Client: The target is a bacterial 2-oxo-4-hydroxy-4-carboxy-5-ureidoimidazoline decarboxylase.

Target sequence: MHLDQFNAEPRESLRPTLLACADVPAWAQAVEDGRPYAEMAALEQTADTAARQFSPADVDRALAAHPRIGDQAQGQSTHAAWSRGEQSGVSQDEATQVALREGNQAYERRFGRVFLICAGGLTAEQILGSLQTRLTNDDDAEAAVVAEELRKIALLRLRKVIDT

Starting minibinder: MKSEFEKVVERIEELFDKKGQKPGPIETESDIRFYMVVLKLVLGVSDEDFEELKELFEEYEKEQ

Predicted structure:
């Protein structure tokens, strides 16, 4: 959708698209109310500012729609995969996928929610490092990180709306 | 006397400490597998340290 089309889109047609970016009605309304936007940077600034106001309840609702990182690892030889894993940083596909699944499980056991990260542009190694670091957070620190990741995802999806 | 599980956990904690880091809670075999990959791929522990840890985990697995 071109930015001019976005600016002119009826609220009833735009609202479902914005809720697909972030399932937060107050955020969607703030983005709608800021129209017209002269350029993409203005849209992104309004969306970012509004996303910094996500409540804990907003975060919980939005998380319900997100898939788990690492759910695709299945039917692999655990011992052979990671014991022979590419120790020099070459492909670690099997060991890495198992570790992502196991890290997701550890995170969910500790915090009672799915592990959320804006994965665009991250390597599996970077995702594993984030899992390790975030597993050391207390509940309040981790809640703040989750809200930030939701904000990044909302902006990423909003860019896709305009680029489509 | 320490269980084989506790021996593996302690070695993981020692290796994290050598890197100036601390792991999250280690409660299950799945956690051990996760942290072994983190030690190798993210923290870059030596091949010698990783092989020693792997051997210790294999001994735990045999006791199960």
């Amino acid at each position: 959708m071109h930015l001019d089309q976005f600016n002119a889109e009826p609220r009833e047609s735009l609202r479902p698209t914005l809720l697909a970016c972030a399932d937060v009605p107050a955020w969607a309304q703030a983005v709608e109310d800021g129209r017209p936007y002269a350029e993409m940077a203005a849209l992104e600034q309004t969306a970012d500012t509004a996303a910094r106001q996500f409540s804990p309840a907003d975060v919980d609702r939005a998380l319900a729609a997100h898939p788990r990182i690492g759910d695709q690892a299945q039917g692999q030889s655990t011992h052979a995969a990671w014991s022979r894993g590419e120790q020099s940083g070459v492909s670690q596909d099997e060991a890495t996928q198992v570790a992502l699944r196991e890290g997701n499980q550890a995170y969910e056991r500790r915090f009672g929610r799915v592990f959320l990260i804006c994965a665009g542009g991250l390597t599996a190694e970077q995702i594993l490092g984030s899992l390790q670091t975030r597993l050391t957070n207390d509940d309040d620190a981790e809640a703040a990180v989750v809200a930030e990741e939701l904000r990044k995802i909302a902006l990423l999806r909003l860019r896709k709306v305009i680029d489509t | 006397m320490k269980s084989e599980f506790e021996k593996v956990v302690e070695r993981i904690e020692e290796l994290f400490d050598k890197k100036g880091q601390k792991p999250g809670p280690i409660e299950t075999e799945s956690d051990i597998r996760f942290y072994m990959v983190v030690l190798k791929l993210v923290l870059g522990v030596s091949d010698e340290d990783f092989e020693e840890l792997k051997e210790l985990f294999e001994e735990y697995e045999k006791e199960q």

Consultant: All structures and binding effects here are computed predictions, untested by experiment.

Client: The binder's loop residue P25 rests on target R110, and its L41, in helix 2, grazes target T96 and E125. True or false: P25E+L41H would boost predicted affinity.

Consultant: False; predicted affinity falls sharply. The variant has no reliable bound arrangement, and this pairing alone cannot show which mutation is responsible.

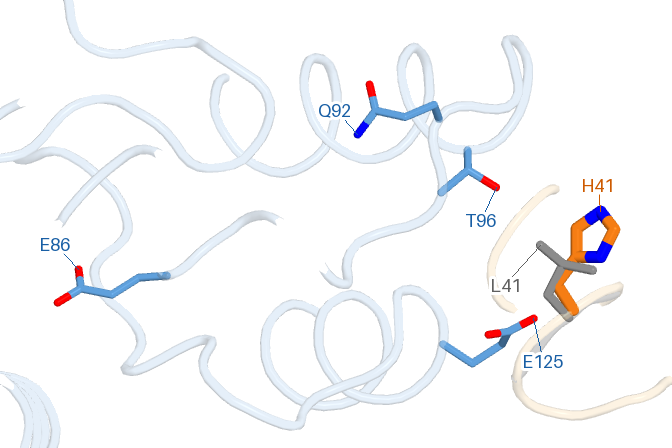
L41H near target E86, Q92, T96 and E125, with the old side chain gray, the new one orange and target residues blue. Each close-up shows one of several predicted models, with close polar atoms joined by dashes; the discussion ignores those that don't recur across predictions.

Client: Would you expect L41I, at that same light contact with target T96 and E125, to destabilise the complex?

Consultant: No, stability likely stays about the same. Isoleucine settles against target E125, but exchanging one greasy side chain for another probably offers this polar patch little. The parent sequence stays.

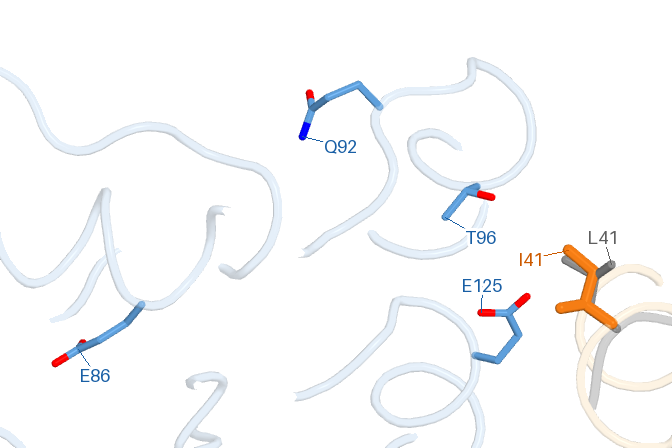
L41I near target E86, Q92, T96 and E125.

Client: Binder F34, in helix 2, nestles among target A99, E102, G103, L128, L131 and L135, with a backbone hydrogen bond to E102. True or false: with F34N, the binder is predicted to bind less well than the parent sequence.

Consultant: True, modelled binding is far weaker, and no dependable placement emerges. Small, polar asparagine probably cannot fill this largely hydrophobic pocket between target helices.

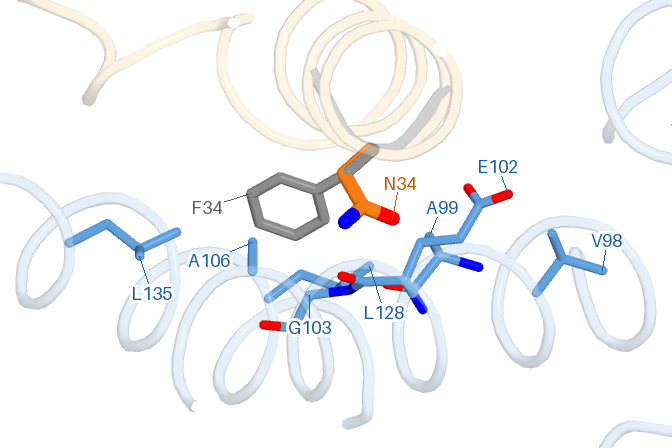
F34N laid onto the parent's pose, with target V98, A99, E102, G103, A106, L128 and L135.

Client: F34T+V37G changes that pocket residue along with binder V37, which leans on target A99. Is it an upgrade?

Consultant: No, a large predicted downgrade, again without a trustworthy docked position. Losing the aromatic ring may be enough to explain it, though glycine could also cost packing and loosen the helix.

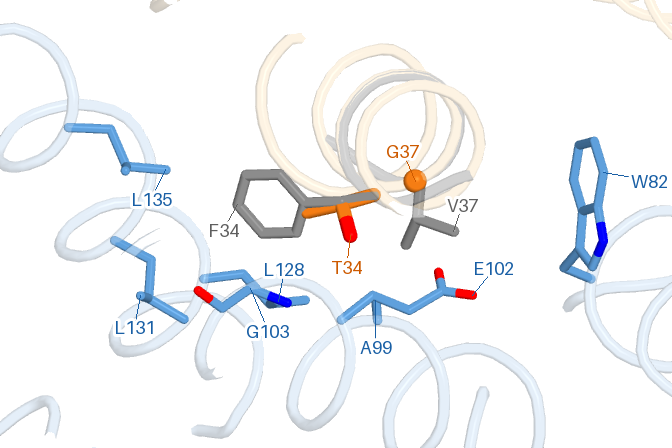
F34T+V37G laid onto the parent's pose, with target W82, A99, E102, G103, L128, L131 and L135.

Client: In binder helix 2, I32 has no consistent target contact, and Y35 skims target Q132 and L135. True or false: I32L+Y35R would boost predicted affinity.

Consultant: True, predicted affinity goes up, and both mutations enter the parent sequence. Binder R35 hydrogen-bonds to target Q132, and binder P23 gains a backbone hydrogen bond to it too, while F34 loses its backbone bond to target E102. L32 stays off the interface. The bonding around Q132 plausibly helps, but the mutations' contributions cannot be separated here.

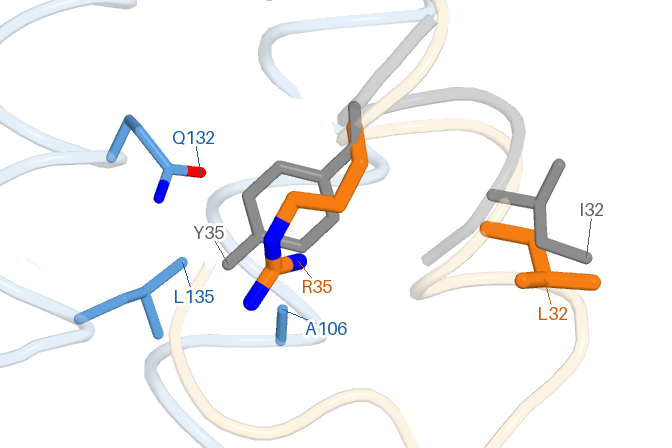
I32L+Y35R with target A106, Q132 and L135.

Client: Would you expect P25Q, replacing the loop proline against target R110, to destabilise the complex?

Consultant: No, stability is likely much the same. Glutamine only brushes R110, suggesting that the proline's packing there matters little. The parent sequence keeps P25.

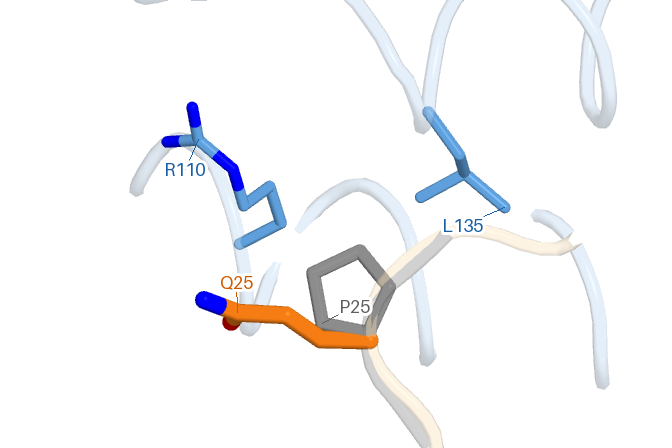
P25Q near target R110 and L135.

Client: E4, in binder helix 1, makes no lasting target contact. True or false: with E4L, predicted binding falls short of the parent sequence's.

Consultant: False; it is predicted to bind better, so E4L is carried forward. L4 also stays clear of the target, although binder R33 gains a salt bridge to target E102. The effect may be indirect; contacts at the mutated position don't explain it.

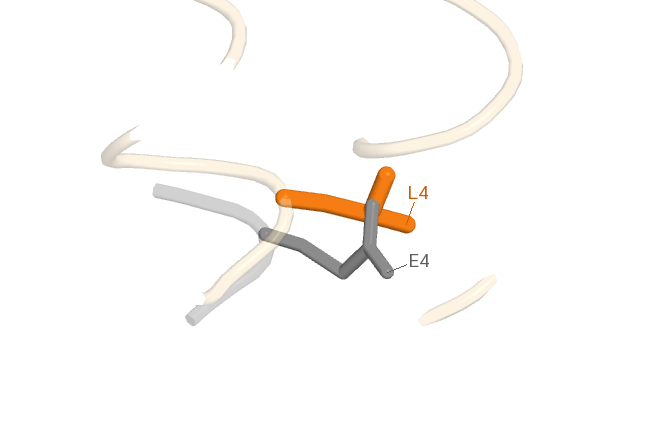
E4L, with no target residue close enough to draw.

Client: Binder V42, in helix 2, sits against target L128 and G129. Is V42W an upgrade?

Consultant: No, a steep predicted downgrade. Tryptophan lies on target G129 and Q132, while binder R33 loses its salt bridge to target E102 and binder F34 loses target L128. The bulky ring probably wedges apart closely fitting helices.

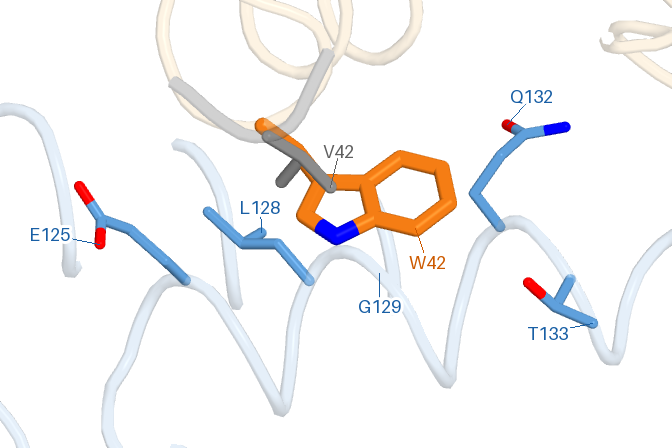
V42W with target E125, L128, G129, Q132 and T133.

Client: S30, in binder helix 2, lightly touches target E102 and Q105. True or false: S30A would raise computed affinity.

Consultant: False; computed affinity goes down. Alanine makes the same faint contacts, so they don't account for the loss. The serine hydroxyl may help support the binder's local structure.

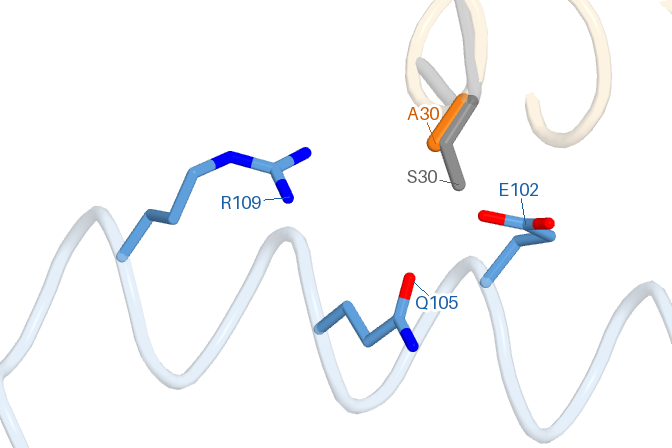
S30A, the old binder laid onto the new pose, with target E102, Q105 and R109.

Client: Would you expect S30N, at the same spot beside target E102 and Q105, to destabilise the complex?

Consultant: Yes, it is likely destabilised considerably. Asparagine hydrogen-bonds to target Q105, but the binder loses R33's salt bridge to target E102 and F34's contact with target L128. Taken with alanine, this suggests a position needing both small size and polarity.

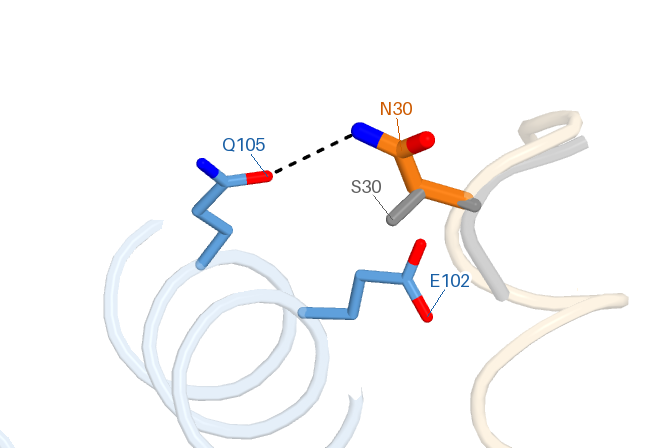
S30N beside target E102 and Q105.

Client: Binder R35 hydrogen-bonds to target Q132. True or false: with R35N, the binder is expected to hold the target less well.

Consultant: True, expected binding weakens. Asparagine has no persistent target contact, and binder P23 loses its bond to Q132, although binder S30 now packs against target E102. Arginine's reach seems important, which supports its role in the earlier paired gain.

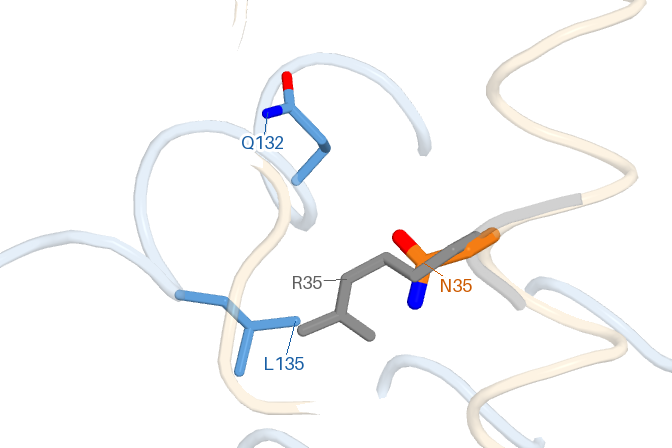
R35N near target Q132 and L135.

Client: Binder L41 currently grazes target T96, E125 and L128. Is L41K an upgrade?

Consultant: Yes, a predicted upgrade, and it joins the parent sequence. Lysine forms a salt bridge with target D93 and a hydrogen bond to T96, while binder S30 gains packing against target E102. A long, positively charged side chain probably suits this acidic patch in a way that leucine, isoleucine and the shorter, mostly neutral histidine cannot.

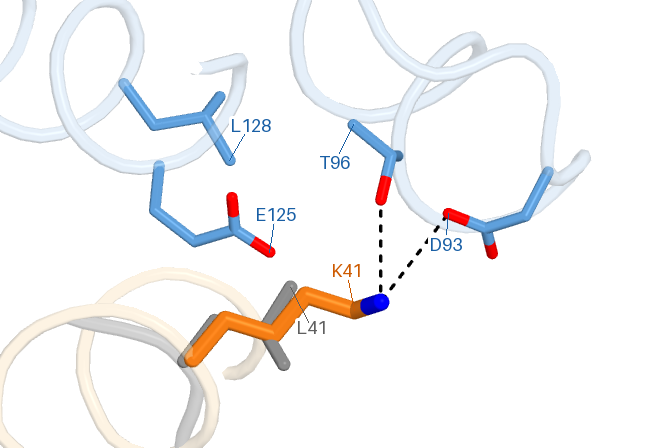
L41K with target D93, T96, E125 and L128.

Client: True or false: P25E alone, replacing the proline on target R110, would boost modelled affinity.

Consultant: False; modelled affinity stays roughly level, and P25 remains. Despite its opposite charge, glutamate forms no stable contact with R110. This points toward L41H as the trouble in P25E+L41H, although the parent sequence has since changed.

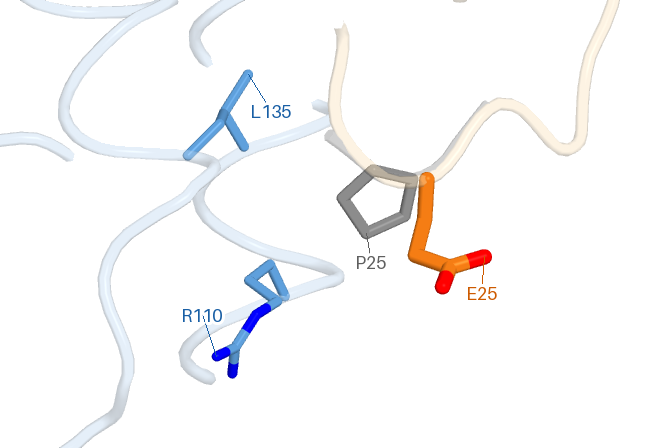
P25E near target R110 and L135.

Client: Binder V38, in helix 2, presses against target Q132. Would you expect V38R to destabilise the complex?

Consultant: Yes, likely severely. No convincing bound arrangement remains. There is probably too little room between the helices for a long, charged side chain.

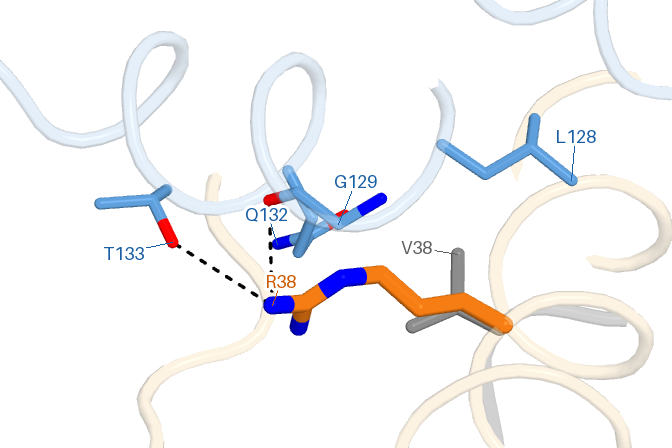
V38R with target L128, G129, Q132 and T133.

Client: Binder F34 now contacts target A99, G103, L128, L131, Q132 and L135. True or false: with F34W, predicted binding no longer matches the parent sequence's.

Consultant: False; it is predicted to bind about as well. Tryptophan adds target E102 and A106 but gives up L131, while binder P25 and V38 pick up target L135 and L128, respectively. The pocket apparently accepts either aromatic ring without rewarding the extra contact. F34 stays.

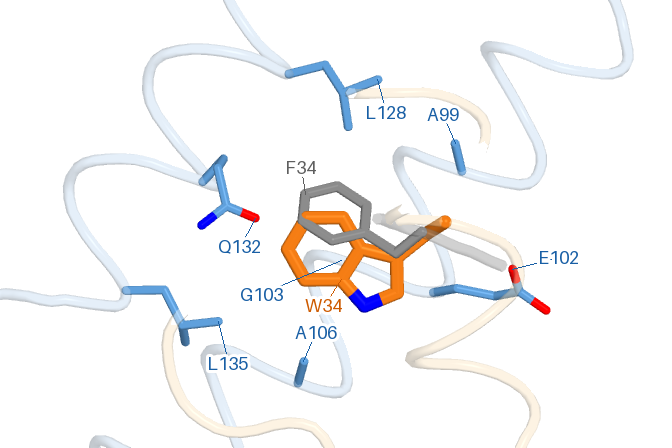
F34W among target A99, E102, G103, A106, L128, Q132 and L135.

Client: P23, in the binder's loop, makes a backbone hydrogen bond to target Q132. Is P23D an upgrade?

Consultant: No, a major predicted downgrade. The bond disappears, and aspartate only skims target Q132 and T136. Proline's rigidity may hold the backbone in position for bonding.

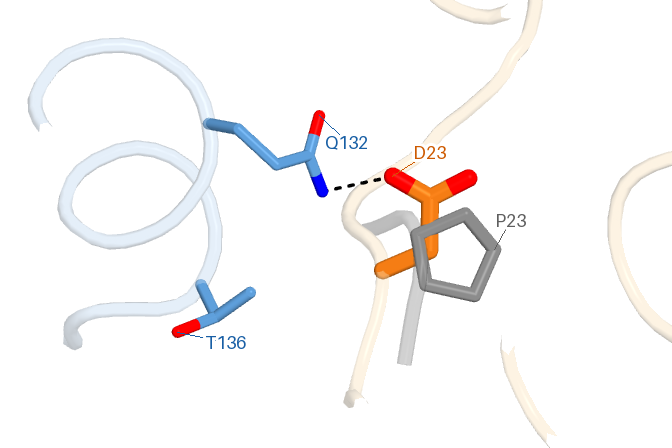
P23D near target Q132 and T136.

Client: True or false: R35P, replacing the arginine bonded to target Q132, would increase predicted affinity.

Consultant: False; predicted affinity drops. Proline doesn't engage the target, binder P23 loses its bond to Q132, and binder S30 loses its packing on target E102. Binder R33 gains contact with target V98 and a backbone bond to E102, apparently too little compensation. As with asparagine, lost bonding to Q132 is the likely cause, and proline may also strain the helix.

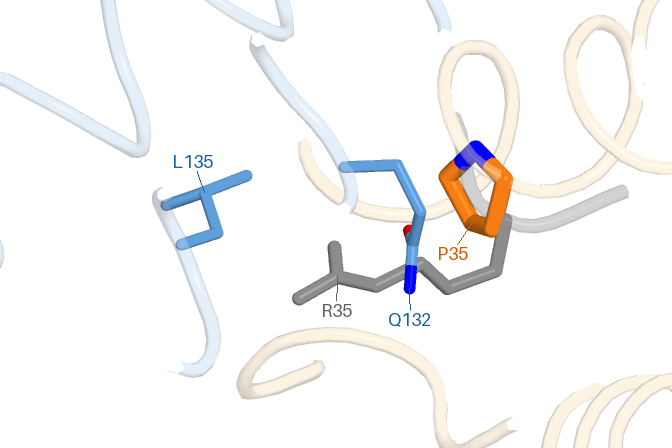
R35P near target Q132 and L135.

Client: In helix 2, binder D31 forms a salt bridge with target R109, and binder R35 bonds to target Q132. Would you expect D31T+R35P to destabilise the complex?

Consultant: Yes, it is likely greatly destabilised. Threonine loses the bridge and merely brushes target A106, proline again makes no lasting contact, and the same P23 and S30 interactions vanish. The fall exceeds that of R35P alone, suggesting that the salt bridge matters.

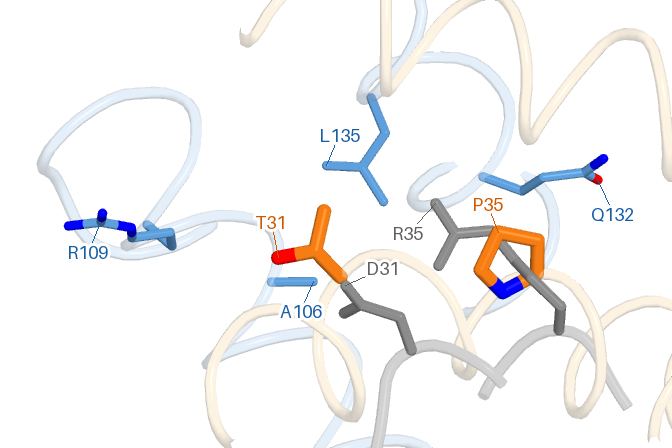
D31T+R35P with target A106, R109, Q132 and L135.

Client: Which design comes out best overall?

Consultant: The one carrying E4L+I32L+Y35R+L41K. It is predicted to bind far better than the starting design, with a confidently modelled interface.

Final sequence: MKSLFEKVVERIEELFDKKGQKPGPIETESDLRFRMVVLKKVLGVSDEDFEELKELFEEYEKEQ

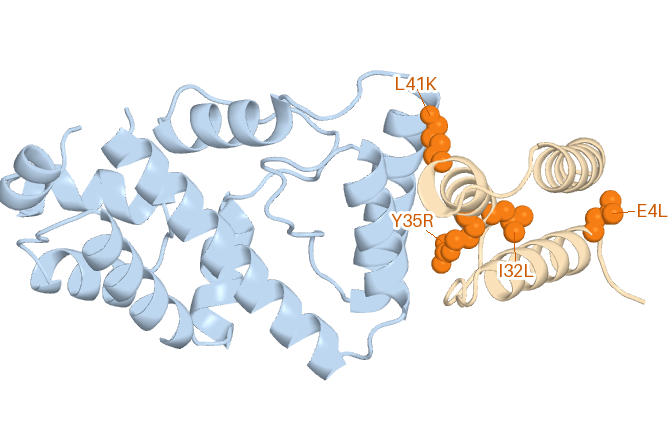
The whole final complex, with the target pale blue, the binder pale orange and side chains that differ from the start as orange spheres.

Client: What does this target want from a binder?

Consultant: The predictions favor a helix anchored by an aromatic residue at binder position 34, phenylalanine or tryptophan, in the pocket around target A99, G103, L128 and L135. Compact valines suit binder positions 38 and 42, and small, polar serine suits 30.

Around that core, they favor matched polar partners: binder K41 with target D93 and T96, binder R33 with target E102, and probably binder D31 with target R109. Target Q132 is a hub, bonded by binder R35 and through the loop backbone at K22 and P23. Away from the interface, leucine is preferred to glutamate at binder position 4, while position 25 tolerates glutamine or glutamate.

They argue against small polar residues at binder position 34, bulk at 38 or 42, alanine or asparagine at 30, aspartate in place of P23, and short replacements for R35. A new contact is unlikely to pay if it disturbs the aromatic anchor or the bonds around it.